Refitting a small helical binder to the ribosomal protein uS8

A single patch of protein surface can make conflicting demands. The one here has positively charged arginines beside a negatively charged aspartate, then a loop where histidine, proline, asparagine and glycine sit close to oily methionine and leucine. A binder must answer charge with charge, supply polar partners where they are needed, and still cover the oily parts.

The target is the bacterial small ribosomal subunit protein uS8, which binds ribosomal RNA. The binder is a 70-residue helical miniprotein. Structures here are computed models, and whether an edit helps, hurts or leaves binding unchanged is likewise a computed judgment, not a laboratory measurement.

Target sequence: MMVKDPISNFIVKLLNAGKAGKPTVLMSYSKHVAAIAEVLQKEGFLASVERKGKKPAKHLEVVIAFNEQKQSKINGVDRISKPSRRVYEQSKHLHPVMNGLGRLILSTPRGIMTDRTARKERVGGELLFKIW
Starting binder sequence: MEELIKKYKFTPEKRKLFYKFKKDLVKLKKAGGSLKDIMKVGKKYQKEAYKLMDNDQIYAFYDMGLEAIQ

Here is the predicted structure of the unmutated complex.
């Protein structure tokens, strides 16, 4: 891809590592990806999120959550808004992802949040990706 | 059911649909159904739920149904 998309790189790495049974994913640190990872941990897709290393070589270490059958809690991802084509939506127009089994992750003026939080706070934003 | 009536003002028709959805989910859980099976049950009710309900009610419909099998 000619256009950089750190979010796509992150969520694809999570999906692929989960499919391979590899719980730990290392990323170059960025505040934006770290904020996304924290929301994914809060929602139960990631078991932990840790910042490691010193400037300028900071890393983000995330651990994928697995169920009792040793299967990744991340079953799929779908990138919505891309650098080449941004997608925005009002909170009142959001619909459940995978009939409630998944989450939509948004970037809003109040930060990175799920569709559930965005509807509760009545804020819209950029539709980053769906995860389930 | 009380929350759906009070907070989300589910009419009798909406409550009947939710009861059918919940019953199917509980039956599936007892049978050891997979995530894909749960998604199929959700899809079965999607068209009718979206026809009868606003977005707040649709979120409550699915969230409370899934909560019942956790």
């Amino acid at each position: 891809m000619m256009v950089k998309d750190p979010i796509s790189n992150f969520i694809v790495k999570l999906l692929n590592a989960g499919k391979a049974g590899k719980p730990t994913v290392l990323m170059s640190y960025s505040k934006h990806v770290a904020a996304i990872a924290e929301v994914l941990q809060k929602e139960g897709f990631l078991a932990s999120v840790e910042r490691k290393g010193k400037k300028p070589a900071k890393h983000l270490e995330v651990v994928i959550a697995f169920n009792e059958q040793k299967q990744s809690k991340i079953n799929g991802v779908d990138r919505i808004s891309k650098p080449s084509r941004r997608v925005y939506e009002q909170s009142k127009h959001l619909h459940p992802v995978m009939n409630g089994l998944g989450r939509l992750i948004l970037s809003t003026p109040r930060g990175i949040m799920t569709d559930r939080t965005a509807r509760k706070e009545r804020v819209g934003g950029e539709l980053l990706f769906k995860i389930w | 059911m009380e929350e759906l009536i009070k907070k989300y003002k589910f009419t009798p028709e909406k409550r009947k649909l939710f009861y059918k959805f919940k019953k199917d989910l509980v039956k599936l859980k007892k049978a050891g159904g997979s995530l894909k099976d749960i998604m199929k049950v959700g899809k079965k009710y999607q068209k009718e739920a979206y026809k009868l309900m606003d977005n707040d009610q649709i979120y409550a419909f699915y969230d409370m149904g899934l909560e019942a099998i956790q």

In the starting model, the binder uses two helices. On helix 3, L35, I38 and M39 lie against the oily end of the target loop, around M98 and L101. On helix 4, N55, D56, I58, Y59, Y62, D63 and L66 run along the target from R119 and H95 to G100. Each round edits the current lead, meaning the best design so far.

Q: On helix 4 of the starting design, what does D56->L do?
A: It is predicted to be very harmful, so the start remains the current lead. D56 forms a salt bridge with the target's R119, while the model cannot place L56 with confidence. Leucine has no charge to offer an arginine, which probably explains much of the loss.

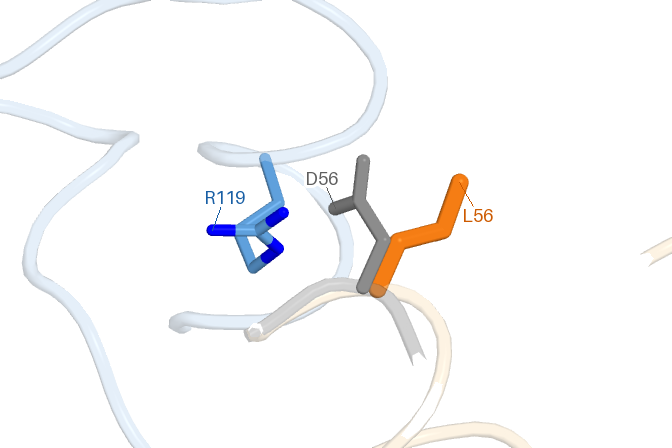
Close-up of D56->L, with the old side chain in gray, the new one in orange and the target's R119 in blue. These views use one predicted model apiece and draw its polar contacts as dashes; the description keeps to bonds found in a majority of the models.

Q: One position earlier on helix 4, what does N55->M do?
A: It is predicted to bind better, and it becomes the current lead. N55 hydrogen-bonds to H95 and to the backbone of K92 and L94. M55 gives those up and lies against H95 and R119 instead, while the binder's Y50 loses its contact with H95. The larger, oilier side chain may simply cover more of this surface.

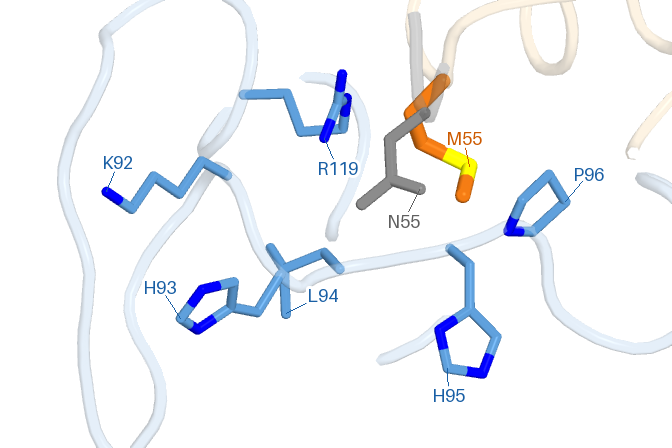
Close-up of N55->M beside the target's H95 and R119, with K92, H93, L94 and P96 also drawn.

Q: What happens when Q46->I + I58->F changes helices 3 and 4 together?
A: The modelled interface deteriorates badly, and the lead stands. Q46 makes only slight contact with N99, and I58 rests on P96. Neither replacement is placed with confidence, so the contacts cannot show which edit does the harm.

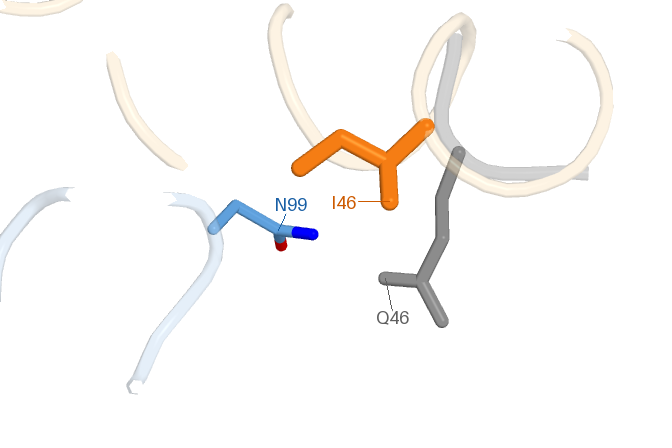
Close-up of Q46->I near the target's N99, with the variant laid onto the earlier design's pose.

Q: In the middle of helix 4, can an acid stand in for the tyrosine, as Y59->E?
A: This edit is predicted to be severely damaging and is not kept. Y59 touches H95, P96, D115, R116 and R119, and hydrogen-bonds to D115 and to the backbone of H95. E59 has no reliable placement. It lacks the aromatic ring, and its negative charge is likely to be unwelcome beside D115.

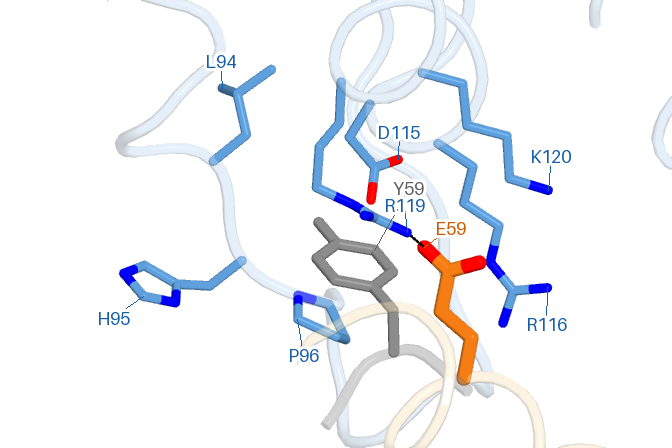
Close-up of Y59->E among the target's H95, P96, D115, R116 and R119, with L94 and K120 also drawn.

Q: Further along helix 4, what does Y62->S do?
A: It is predicted to diminish binding greatly, and the lead is unchanged. Y62 both touches N99 and hydrogen-bonds to it; S62 reaches only G100. Q46 picks up contact with N99, but L35 loses L101. Serine is probably too small to replace the tyrosine.

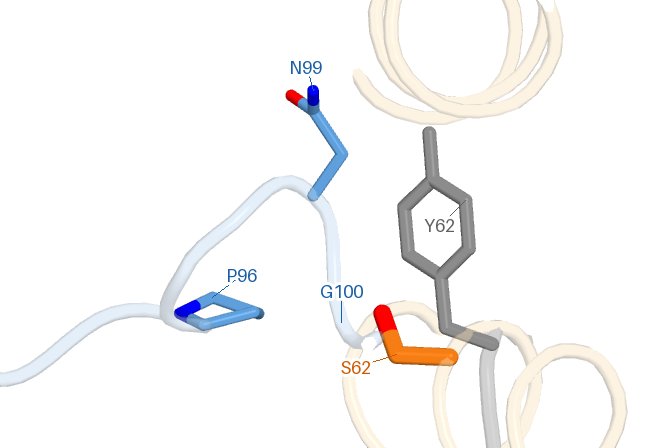
Close-up of Y62->S beside the target's P96, N99 and G100.

Q: Next door on helix 4, what does D63->W do?
A: It is predicted to bind far worse, so D63 stays. The aspartate has a salt bridge with R116. W63 still touches that arginine, but without a charge to pair with it. The likely lesson is that contact alone does not replace the lost charge.

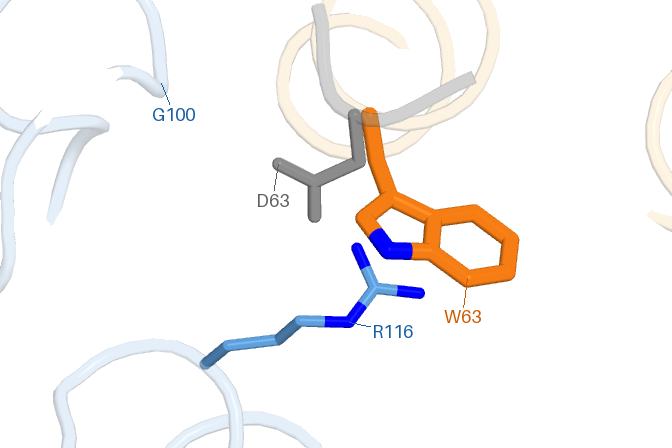
Close-up of D63->W with the target's G100 and R116.

Q: On helix 3, what does L35->M do?
A: The edit is predicted to be harmful, though not drastically, and it is dropped. L35 touches N75 and L101; M35 keeps both and adds W132. The contacts do not explain why the longer side chain does less well.

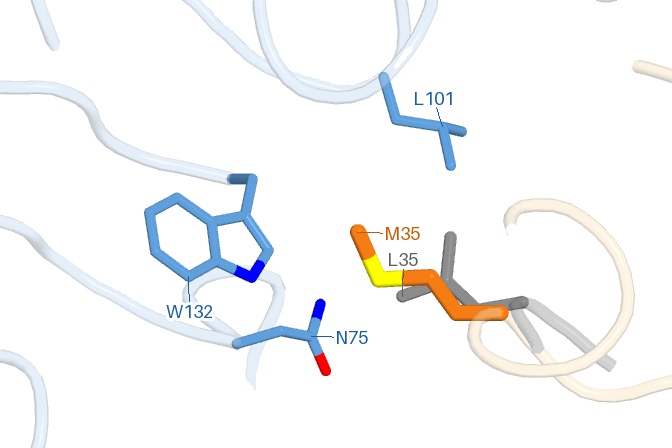
Close-up of L35->M beside the target's N75, L101 and W132.

Q: Also on helix 3, what does filling a glycine position with G42->Y do?
A: The modelled interface deteriorates sharply, and the lead holds. G42 has only a marginal contact with N99, whereas Y42 meets N99 and L101. Around it, M55 and Y62 gain P96 and Y62 gains G100, but L35 loses L101 and L66 loses G100. The tyrosine's bulk may be disturbing neighbors that already fit.

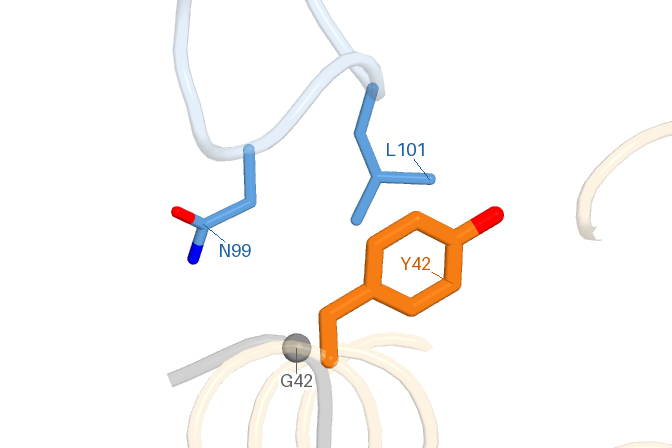
Close-up of G42->Y beside the target's N99 and L101.

Q: Back at position 55 on helix 4, what does M55->D do?
A: It is predicted to be highly damaging, and M55 is retained. The methionine lies against H95 and R119; D55 is not confidently placed. A nearby arginine might seem to invite an acid, but the short, charged side chain probably cannot replace the methionine's oily cover.

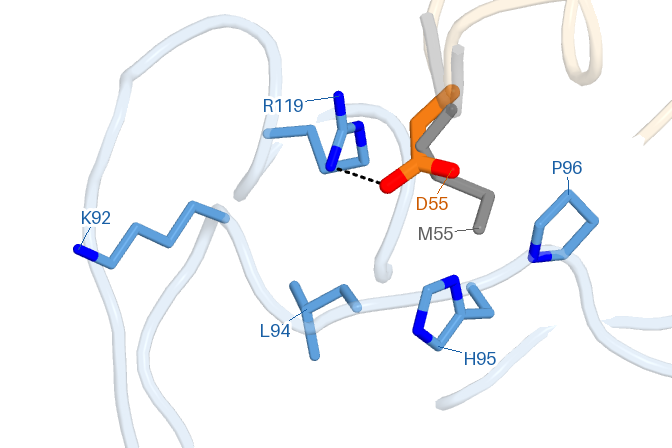
Close-up of M55->D near the target's H95 and R119, with K92, L94 and P96 also drawn.

Q: At position 59, does an oily side chain serve, as Y59->L?
A: No: it is predicted to bind much worse, and the tyrosine remains. Y59 combines broad contact across H95, P96, D115, R116 and R119 with its two hydrogen bonds. L59 has no dependable position in the model. Leucine can offer oiliness, but neither an aromatic ring nor a hydroxyl.

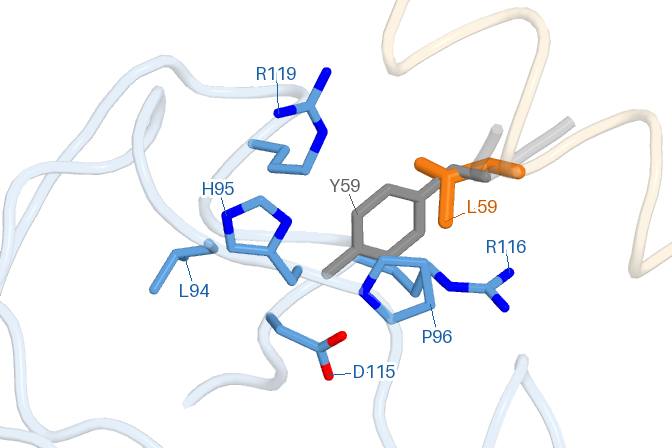
Close-up of Y59->L among the target's L94, H95, P96, D115, R116 and R119.

Q: One residue earlier on helix 4, what does I58->M do?
A: It is predicted to diminish binding, and the lead does not change. I58 rests on P96, but M58 has no lasting contact with the target. M55 and Y62 move onto P96, and Y62 also reaches G100. Those gains do not seem to make up for losing the isoleucine's contact.

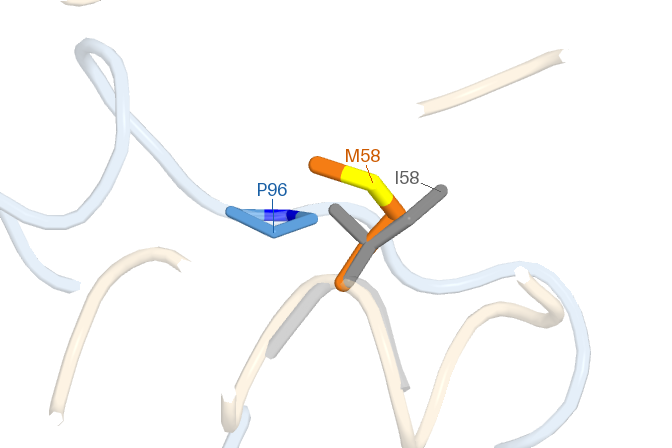
Close-up of I58->M beside the target's P96.

Q: What does K43->D + L66->T do, with one edit on helix 3 and one on helix 4?
A: The pair is predicted to be harmful and is not adopted. K43 has only a faint contact with N99, while D43 hydrogen-bonds to it. M39 adds a backbone hydrogen bond to N99, but Y62 loses its own. L66 touches G100 and L101; T66 keeps only L101. The edits arrive together, so the blame cannot be divided.

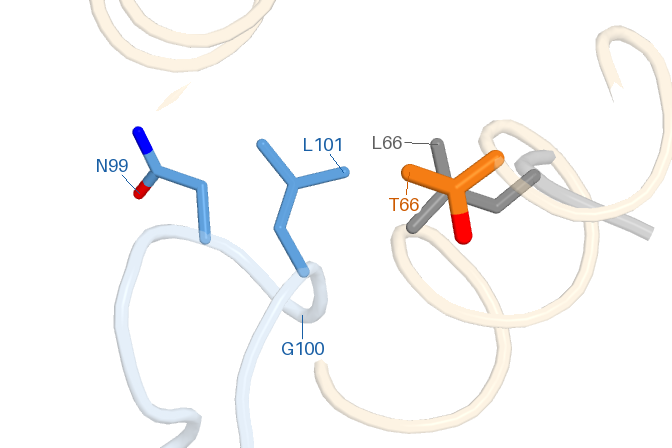
Close-up of L66->T beside the target's N99, G100 and L101.

Q: On helix 3, what does M39->H do?
A: It is predicted to boost binding strongly, and it becomes the current lead. M39 touches M98 and L101. H39 keeps both, adds contact with N99 and hydrogen-bonds to it. A side chain that is both polar and aromatic seems to suit this mixed spot.

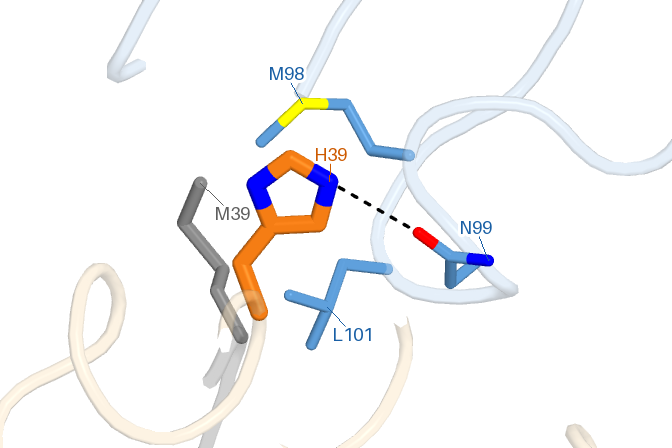
Close-up of M39->H beside the target's M98, N99 and L101.

Q: Now that Q46 on helix 3 is tested alone, what does Q46->V do?
A: It is predicted to be very harmful, and Q46 stays. In this lead the glutamine hydrogen-bonds to N99; V46 only grazes it, though Y62 gains P96. Valine cannot form a side-chain hydrogen bond, which is the likely cost.

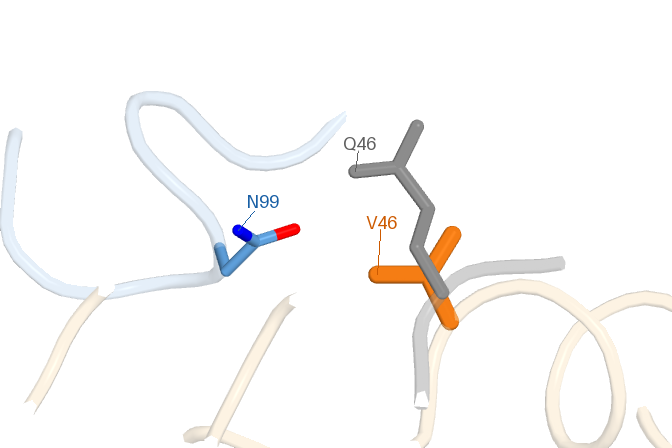
Close-up of Q46->V beside the target's N99.

Q: What does F21->Y + I38->F do, on helices 2 and 3?
A: The pair is predicted to be advantageous, and both edits enter the current lead. F21 has no stable contact with the target, and Y21 only skims N99. I38 and F38 both lie against L101. The contacts hardly change, so they neither explain the gain nor show which edit earns it.

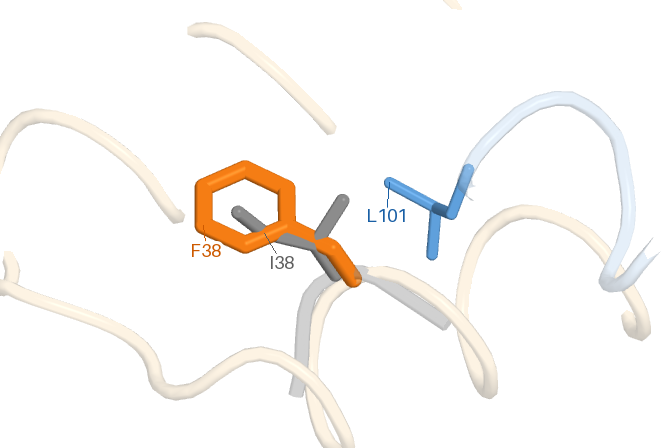
Close-up of I38->F beside the target's L101.

Q: What does Y59->W + Y62->L do to the two helix 4 tyrosines?
A: The modelled interface deteriorates greatly, and neither edit is kept. W59 keeps much of its contact surface, but loses R116 and the hydrogen bond to D115, and now hydrogen-bonds to the backbone of L94, not H95. L62 touches P96 and N99 without the hydrogen bond to N99. Losing tyrosine hydroxyls may matter, but the two effects cannot be separated.

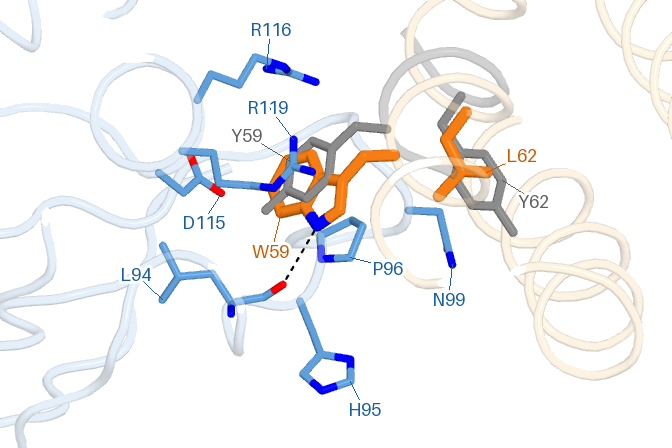
Close-up of Y59->W + Y62->L among the target's L94, H95, P96, N99, D115, R116 and R119.

The best design overall is therefore the lead that carries N55->M, M39->H, F21->Y and I38->F. It is predicted to bind far better than the start.

Best design sequence: MEELIKKYKFTPEKRKLFYKYKKDLVKLKKAGGSLKDFHKVGKKYQKEAYKLMDMDQIYAFYDMGLEAIQ

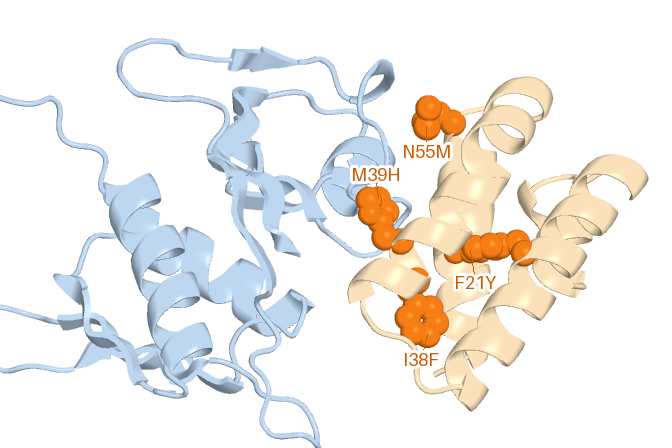
The whole final complex, with the target in pale blue, the binder in pale orange and the side chains that differ from the start as orange spheres.

What does this target want from a binder? On helix 4, the predictions favor acids at 56 and 63, facing R119 and R116; the uncharged replacements tried there fare far worse. They favor tyrosine at 59, where glutamate and leucine each fail badly, and at 62, where serine does. Tryptophan at 59 and leucine at 62 were tried only together. Position 55 favors oily methionine over asparagine or aspartate, and 58 favors isoleucine over methionine against P96.

On helix 3, the predictions favor side chains that can hydrogen-bond to N99: histidine at 39 and glutamine at 46. Leucine at 35 is preferred to methionine, and glycine at 42 to bulky tyrosine. Phenylalanine at 38 is promising, but its benefit is tied to the edit at 21. Keeping K43 and L66 is the cautious choice, since their replacements were tested only as a pair.

The things to avoid are removing a charge that faces an arginine, trimming or swapping the tyrosines, and assuming that more contact means better predicted binding.